Engineer: What surface does this minibinder cover on its target, a BFN domain-containing protein from the PVC group?

Analyst: A largely nonpolar patch formed by strands, a loop and a neighbouring helix, bordered by a more polar stretch near the target's C-terminus. The structures and binding effects here are all computed estimates, and it would take experiments to confirm them.

Engineer: The target sequence is: MKPDVLVMLKAMLPTPQGVGVFLSDGLKVIAIFVDPYVAAAITMFAQKVRKPRPLTHDLIAAILSGFGARAAKVVINDLRGDTFFAKVYLLQESELGRGIVEIDARPSDSIAMAIQQKCPIYVSAAVWDRAEDASWALKQAQERTGEDGPAAGGGQGEAG

The starting binder, 64 residues long, is: MRYLVFFADVKKGEFLPPEELTDEEVDKLIEKYEKYDSDKAKFNVEAFRKAKEKGQPNVHVYKL

Co-folded model of the target and the binder:
């Protein structure tokens, strides 16, 4: 049994399929395409950004804090066809004791929460092994050749 | 309508802090980018036009 793979946000770029979110363990890159609202949230949390208004994810964090809970980790734990699935693991501490709560979530929202609350992002080993390596596509999109990025679509979508 | 526009620094692979733009300012950017001769400029024009059509306030484009 192989351990979950710790990943970091390596890059975000606009694409015709949505905003590409690129996650890497330092050797391999996977791409997840994310809707504009959650991409904006990820950017605002990841960057030192003056917020023009509170985001839905800020409300979620306030609600969690009100119940004494925080995100402890997120795991992208399944890939069915071209669609990724994720779980958010919450740690709740209260006068009644400690608990772990497992919440199904879109990978995009899970990533946003992880960056906002500074918790690790993992991809299960099975998913990591099966996911298409987007290293080449990212490299091509970043290189200056006078052209846009690759013509063929890489990466995979997310479950709602 | 107001838009939050995220310009990508392609070399770094990251979006710059967003700029809040009015509908008129977005129109000016469309006019500007229509004069460019590049696939990224064409992408930016299409992205702005789709955002206006759909009422999408979060727009992701390339820094050119």

Each trial mutates the incumbent, meaning the best design so far. What happens with P17K, in a binder loop?

Analyst: Binder Pro17 only grazes target Val49. With lysine, the modelled interaction is essentially unchanged, and the starting design stays. Lys17 rests more fully against Val49, apparently without much benefit.

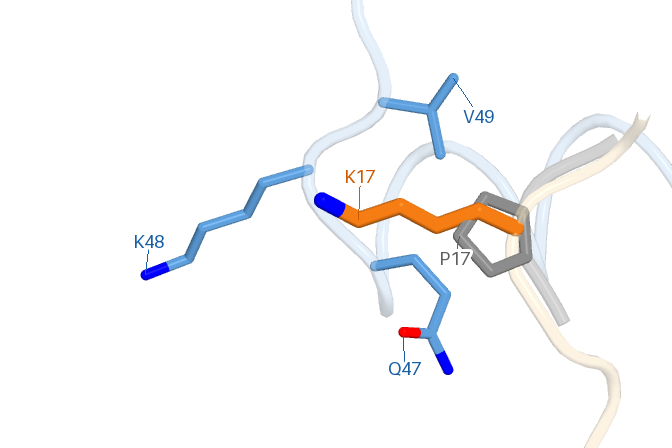
P17K with target Gln47, Lys48 and Val49, showing the old side chain in gray, the new one in orange and target residues in blue. Throughout, dashed lines are the polar contacts of just the one model drawn; the text follows the consensus of the predictions, so the two can differ.

Engineer: And F43Y, in the binder's second helix?

Analyst: Phe43 lies against target Pro14, Thr15 and Pro16. The modelled interaction gets weaker, so the mutation is dropped. Tyr43 keeps those contacts and adds a hydrogen bond to the Thr15 backbone. Fitting a longer, more polar side chain against this loop may cost more than the bond returns.

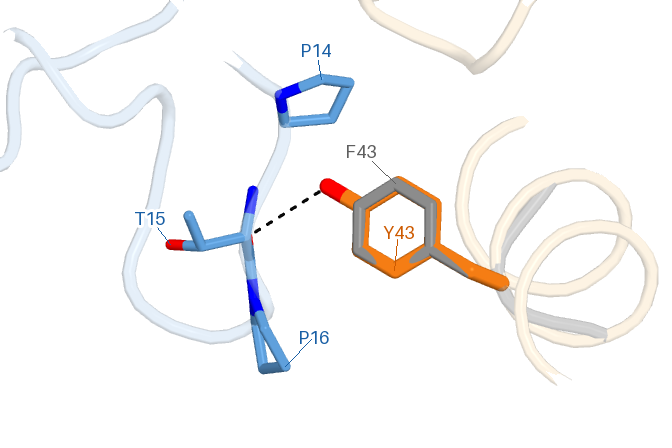
F43Y beside target Pro14, Thr15 and Pro16, with the old binder laid onto the new pose.

Engineer: What about V10L, in the loop after the binder's first strand?

Analyst: Val10 touches target Gln142 and hydrogen-bonds to it through its own backbone. The variant is less likely to bind, by the model, and valine stays. Leu10 retains the bond but leans on target Arg144 instead, which suggests that the longer side chain fits less well beside Gln142.

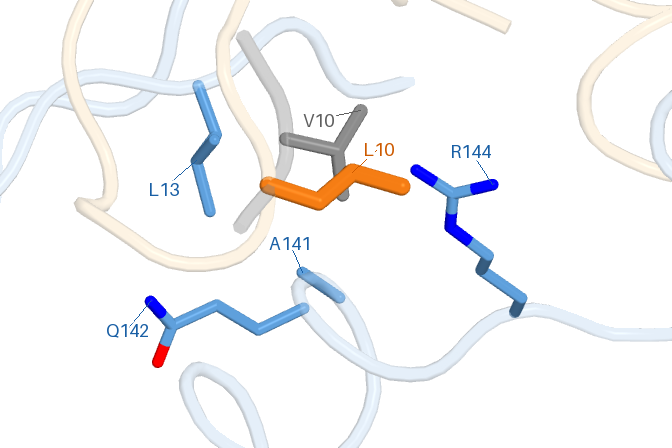
V10L with target Leu13, Ala141, Gln142 and Arg144.

Engineer: How does G13F fare, in the binder's second strand?

Analyst: Gly13 makes a backbone-to-backbone hydrogen bond with target Met12. The modelled interaction gets much weaker, and the mutation is rejected. The variant cannot be placed reliably on the target, so its contacts are unknown. A large ring plausibly has too little room where the two backbones meet.

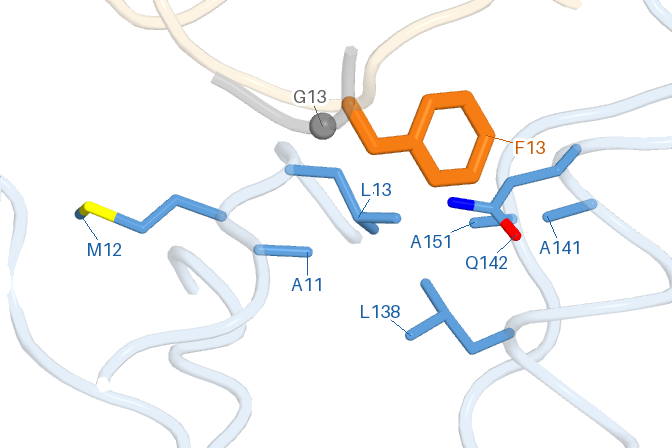
G13F with target residues including Met12, Leu13, Leu138 and Gln142.

Engineer: What does F15Y do, on that same strand?

Analyst: Binder Phe15 sits among target Met12, Leu13, Pro14 and Val19. Predicted binding holds about level, so the incumbent stands. Tyr15 keeps these partners, reaches target Thr43 and makes a backbone hydrogen bond to target Gln47. The ring common to both residues probably does most of the work.

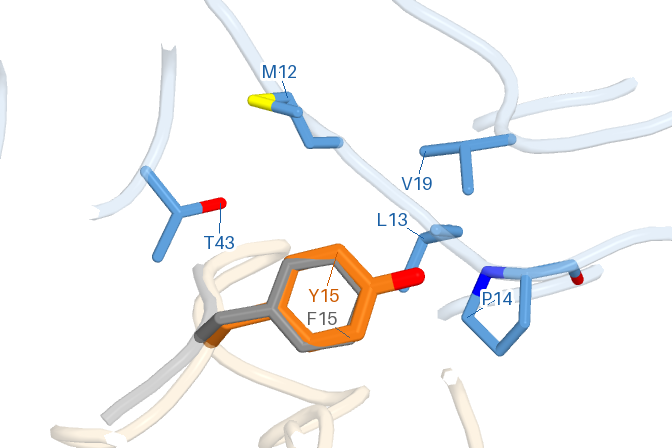
F15Y with target Met12, Leu13, Pro14, Val19 and Thr43.

Engineer: And D39S, in the binder's second helix?

Analyst: Asp39 lies close to target Asp148, another negative charge. By the model, the serine variant is far less likely to bind, and aspartate stays. No dependable bound arrangement emerges. Removing a repulsion would ordinarily help, so the contacts don't explain this. One possibility is that aspartate stabilizes the start of the binder's helix.

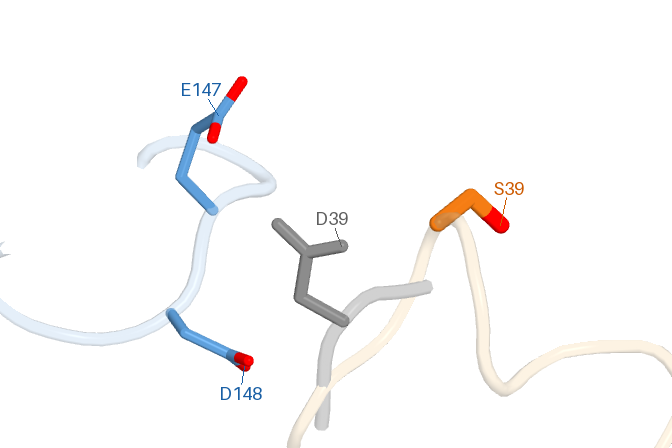
D39S near target Glu147 and Asp148, with the variant laid onto the earlier design's pose.

Engineer: What comes of F43V?

Analyst: This again replaces the binder phenylalanine against target Pro14, Thr15 and Pro16. The modelled interaction gets much stronger, and the variant becomes the incumbent. Val43 touches the same residues. Elsewhere, binder Lys40 gains a hydrogen bond to the backbone of target Ala141, and binder His60 gains contact with target Ala40. Together with the tyrosine result, this suggests that a compact nonpolar side chain lets the whole binder settle better against the target.

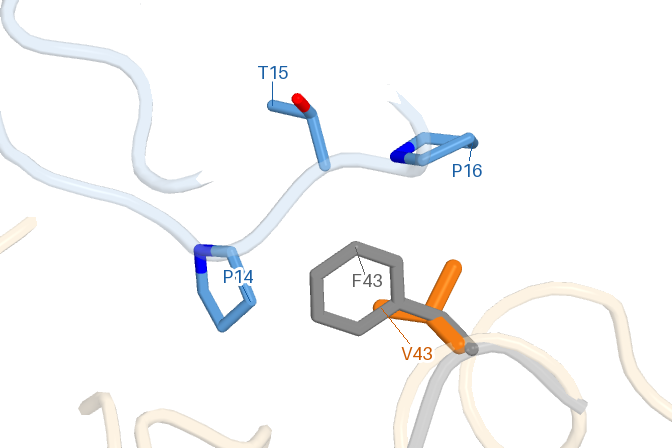
F43V beside target Pro14, Thr15 and Pro16, with the old binder laid onto the new pose.

Engineer: With Val43 in place, what about the loop mutation K12R?

Analyst: Binder Lys12 just brushes target Lys10 and Gln142. The variant is about as likely to bind, by the model, and is not kept. Arg12 only skims Gln142, so exchanging positive side chains at this margin seems to matter little.

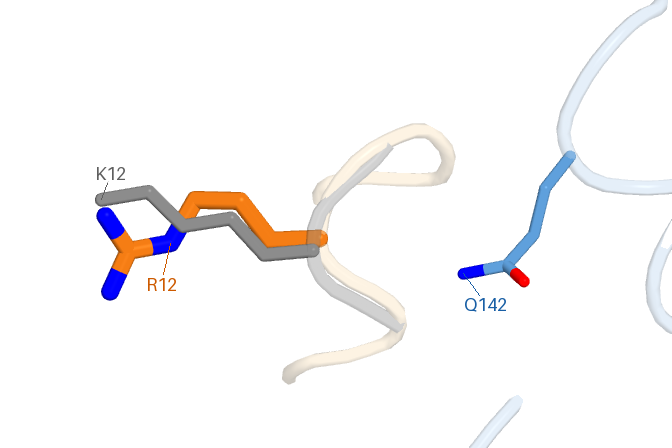
K12R with target Gln142.

Engineer: And S38T, just before the binder's second helix?

Analyst: Ser38 has a glancing contact with target Asp148. The modelled interaction stays much the same, and serine remains. Thr38 has no lasting contact with the target. Binder Glu14 picks up a hydrogen bond to target Gln47, with no evident net gain.

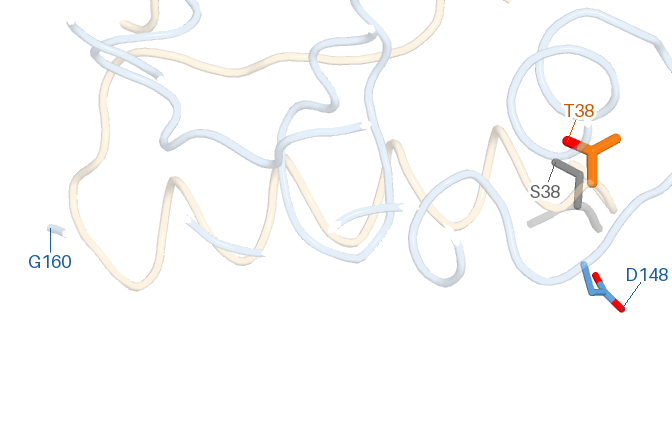
S38T with target Asp148 and Gly160.

Engineer: K35E reverses a charge in the binder's first helix. What follows?

Analyst: Lys35 lightly touches target Pro150 and Ala151. Predicted binding hardly moves, leaving the incumbent in place. Glu35 forms a backbone-to-backbone hydrogen bond with Ala151. That glycine-rich tail of the target is probably flexible, which could make a bond there worth little.

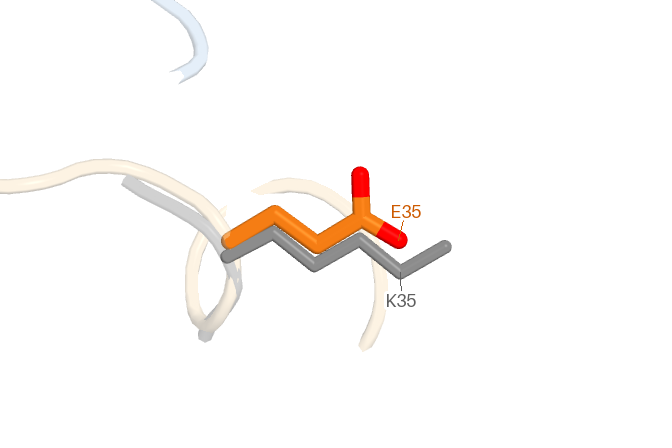
K35E, with no target residue close enough to be drawn.

Engineer: How about F6Y, in the binder's first strand?

Analyst: Phe6 presses against Ala40, Thr43 and Met44 on the target helix. Here the modelled interaction gets weaker, so phenylalanine is retained. Tyr6 has the same partners, but binder Pro18 loses its contact with target Val49. The hydroxyl may be poorly accommodated on this mostly nonpolar surface, where it gains no hydrogen bond to the target.

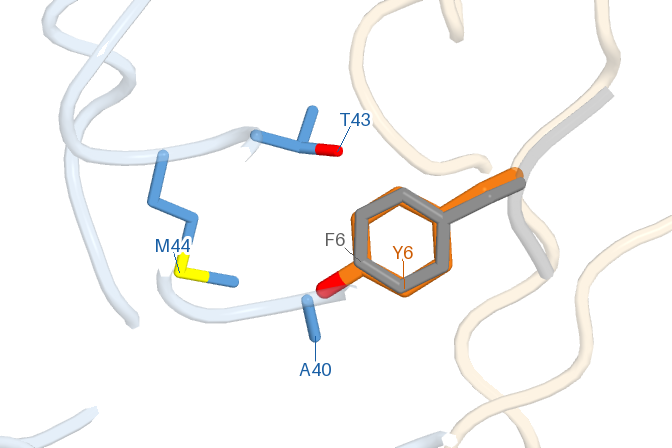
F6Y with target Ala40, Thr43 and Met44.

Engineer: What does Y36K do, in the loop between the binder's helices?

Analyst: Tyr36 rests on target Gly149 and Pro150. The model finds no real difference in binding, and tyrosine stays. Lys36 instead lies against target Glu147 and forms a salt bridge with it. Binder Ser38 also touches Glu147 and hydrogen-bonds to its backbone, while binder Val10 reaches target Thr145. This looks like an even trade of nonpolar packing for largely polar contacts.

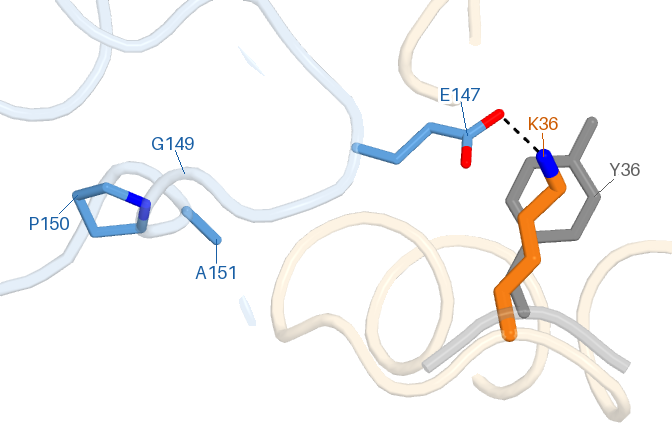
Y36K with target Glu147, Gly149, Pro150 and Ala151.

Engineer: And N58F, in the binder's fourth strand?

Analyst: Asn58 contacts target Pro36 and Ala40. The variant is more likely to bind, by the model, and takes over as incumbent, carrying Val43 with it. Phe58 keeps both contacts and extends to target Tyr37. Covering more of the helix with a nonpolar ring may help, at least in this version of the binder.

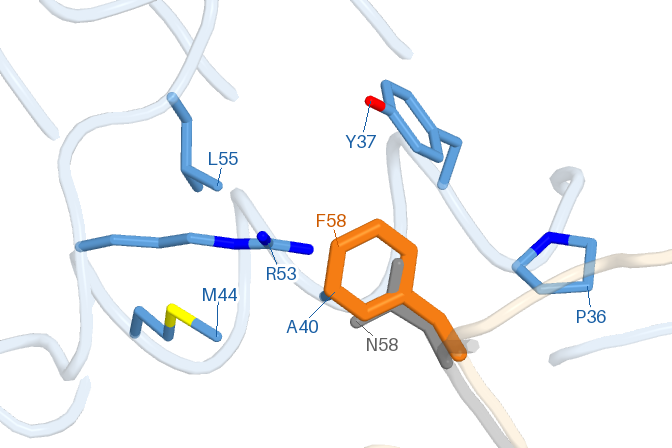
N58F with target residues including Pro36, Tyr37 and Ala40.

Engineer: How does P17K behave on this incumbent?

Analyst: Binder Pro17 now grazes target Gln47. Once again the modelled interaction is about the same, and proline stays. Lys17 makes equally slight contact with Gln47, consistent with a position on the fringe of the interface.

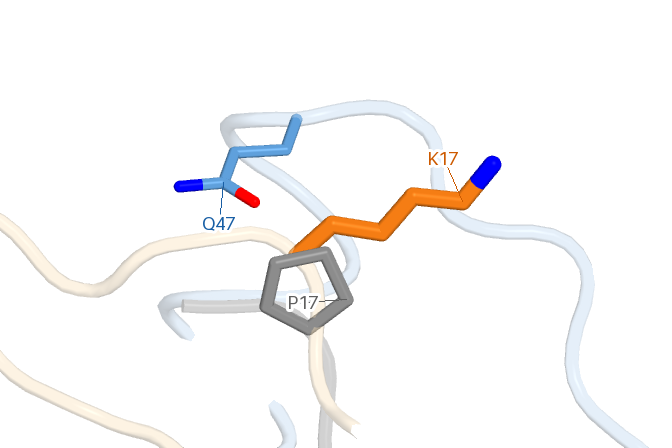
P17K with target Gln47.

Engineer: What about H60Y, in the binder's fourth strand?

Analyst: His60 nestles among target Val19, Pro36, Ala39 and Ala40. The modelled interaction gets far weaker, so histidine is kept. Tyr60 hydrogen-bonds to the backbones of Pro36 and Ala40 and loses its packing against Ala40, while keeping the rest. Binder Gln56 gains contact with target Tyr37, and binder Tyr36 loses target Pro150. The longer side chain may push the binder out of its preferred seating, despite the new bonds.

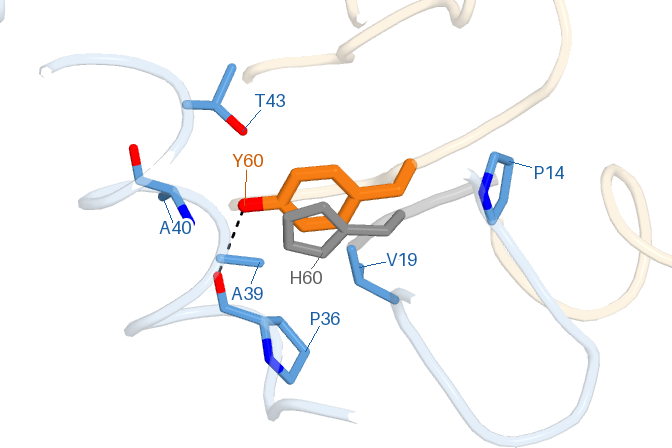
H60Y with target residues including Val19, Pro36, Ala39 and Ala40.

Engineer: And H60F?

Analyst: It replaces the same histidine in the same pocket. By the model, binding is about as likely as before, and the incumbent holds. Phe60 preserves the contacts with target Val19, Pro36, Ala39 and Ala40. Since this ring is tolerated, tyrosine's trouble probably comes from its hydroxyl.

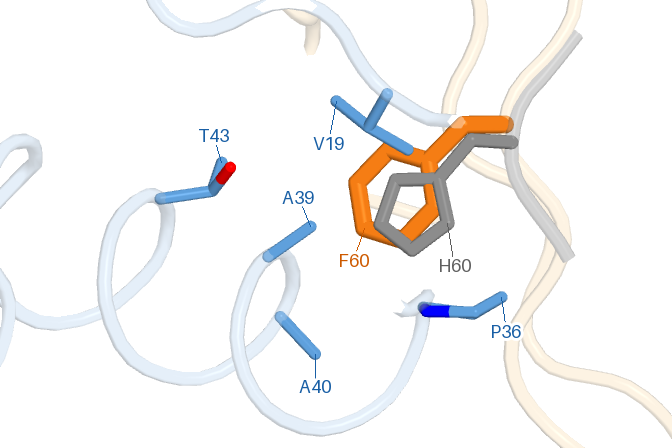
H60F with target Val19, Pro36, Ala39, Ala40 and Thr43.

Engineer: What happens with K63L, near the binder's C-terminus?

Analyst: Lys63 has no persistent partner on the target. The modelled interaction is effectively unaltered, and the mutation is left behind. Leu63 finds no partner either, so its nonpolar surface presumably has nothing to cover.

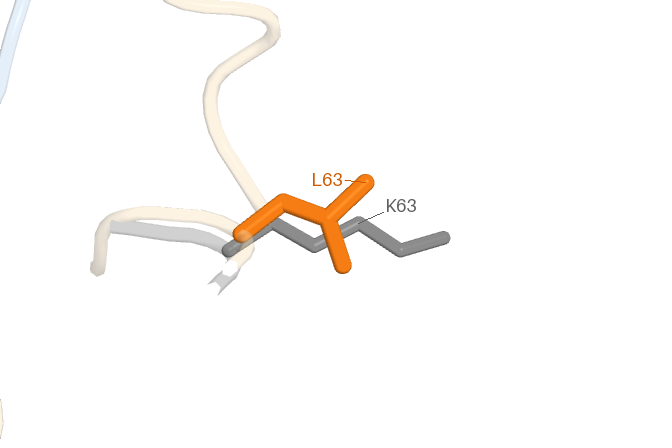
K63L, with no target residue near enough to be shown.

Engineer: How does G13A fare?

Analyst: Binder Gly13 has that backbone hydrogen bond with target Met12. With alanine the modelled interaction gets stronger, making this the new incumbent. Ala13 keeps the bond and adds contacts with target Leu13 and Gln142, although binder Val10 loses its backbone hydrogen bond to Gln142. A methyl group seems to fill a small space that cannot hold phenylalanine, and alanine may also make the strand less flexible.

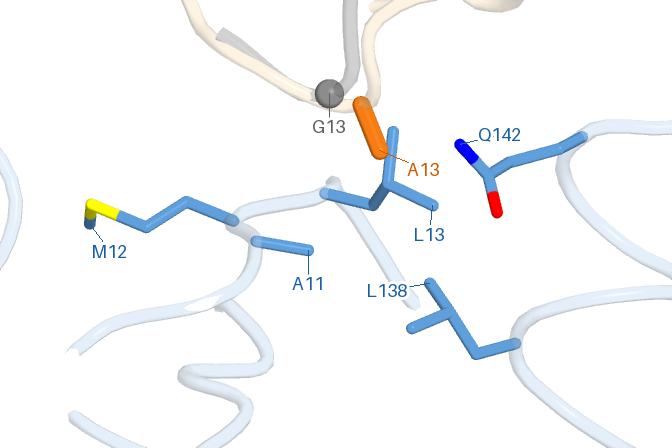
G13A with target Ala11, Met12, Leu13, Leu138 and Gln142.

Engineer: And F58N, which restores the binder's original asparagine?

Analyst: Phe58 covers target Pro36, Tyr37 and Ala40. Predicted binding is roughly unchanged, so the incumbent keeps phenylalanine. Asn58 gives up Tyr37, while binder Lys35 gains a backbone-to-backbone hydrogen bond with target Ala151 and binder Leu64 meets target Asp148. Those contacts may compensate, but the result leaves the ring's earlier advantage uncertain, or dependent on the rest of the binder.

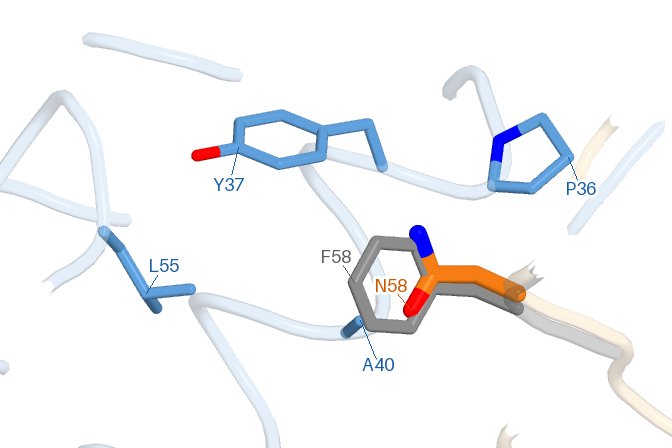
F58N with target Pro36, Tyr37, Ala40 and Leu55.

Engineer: Which design is best overall?

Analyst: The one carrying G13A, F43V and N58F. By the model it is far more likely to bind than the starting design, and its interface is predicted with confidence. Its sequence is: MRYLVFFADVKKAEFLPPEELTDEEVDKLIEKYEKYDSDKAKVNVEAFRKAKEKGQPFVHVYKL

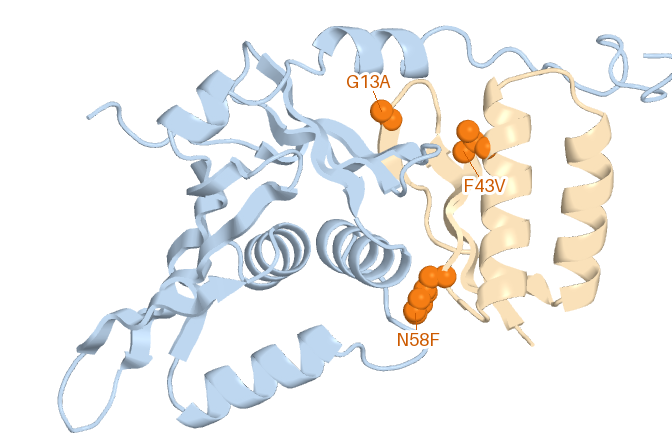
The whole final complex, with the target in pale blue, the binder in pale orange and the side chains changed by G13A, F43V and N58F as orange spheres.

Engineer: So what does this target want from a binder?

Analyst: The predictions favor nonpolar side chains of closely matched size. At binder position 43, compact valine against the target's Pro14 to Pro16 stretch gives the largest gain. At binder position 13, they favor alanine, which keeps the backbone pairing with target Met12 while touching Leu13 and Gln142.

Rings carry much of the remaining interface. Binder Phe6 suits target Ala40, Thr43 and Met44. Position 15 accepts phenylalanine or tyrosine over the target's strands, and position 60 accepts histidine or phenylalanine between target Val19 and the helix. Phenylalanine at 58 is a less certain preference. Around these, binder Leu4 meets target Met44 and Pro52, and binder Ala8 and Tyr62 lie against target Pro14, though no trial tests them.

The predictions also favor keeping binder Val10 over leucine and Asp39 over serine, while the mutations at peripheral positions change little. They argue against a bulky ring at 13 and against tyrosine at 6, 43 or 60. At 43 and 60, tyrosine adds hydrogen bonding and the modelled interaction still gets weaker, so on this surface fit appears to count for more than an extra polar bond.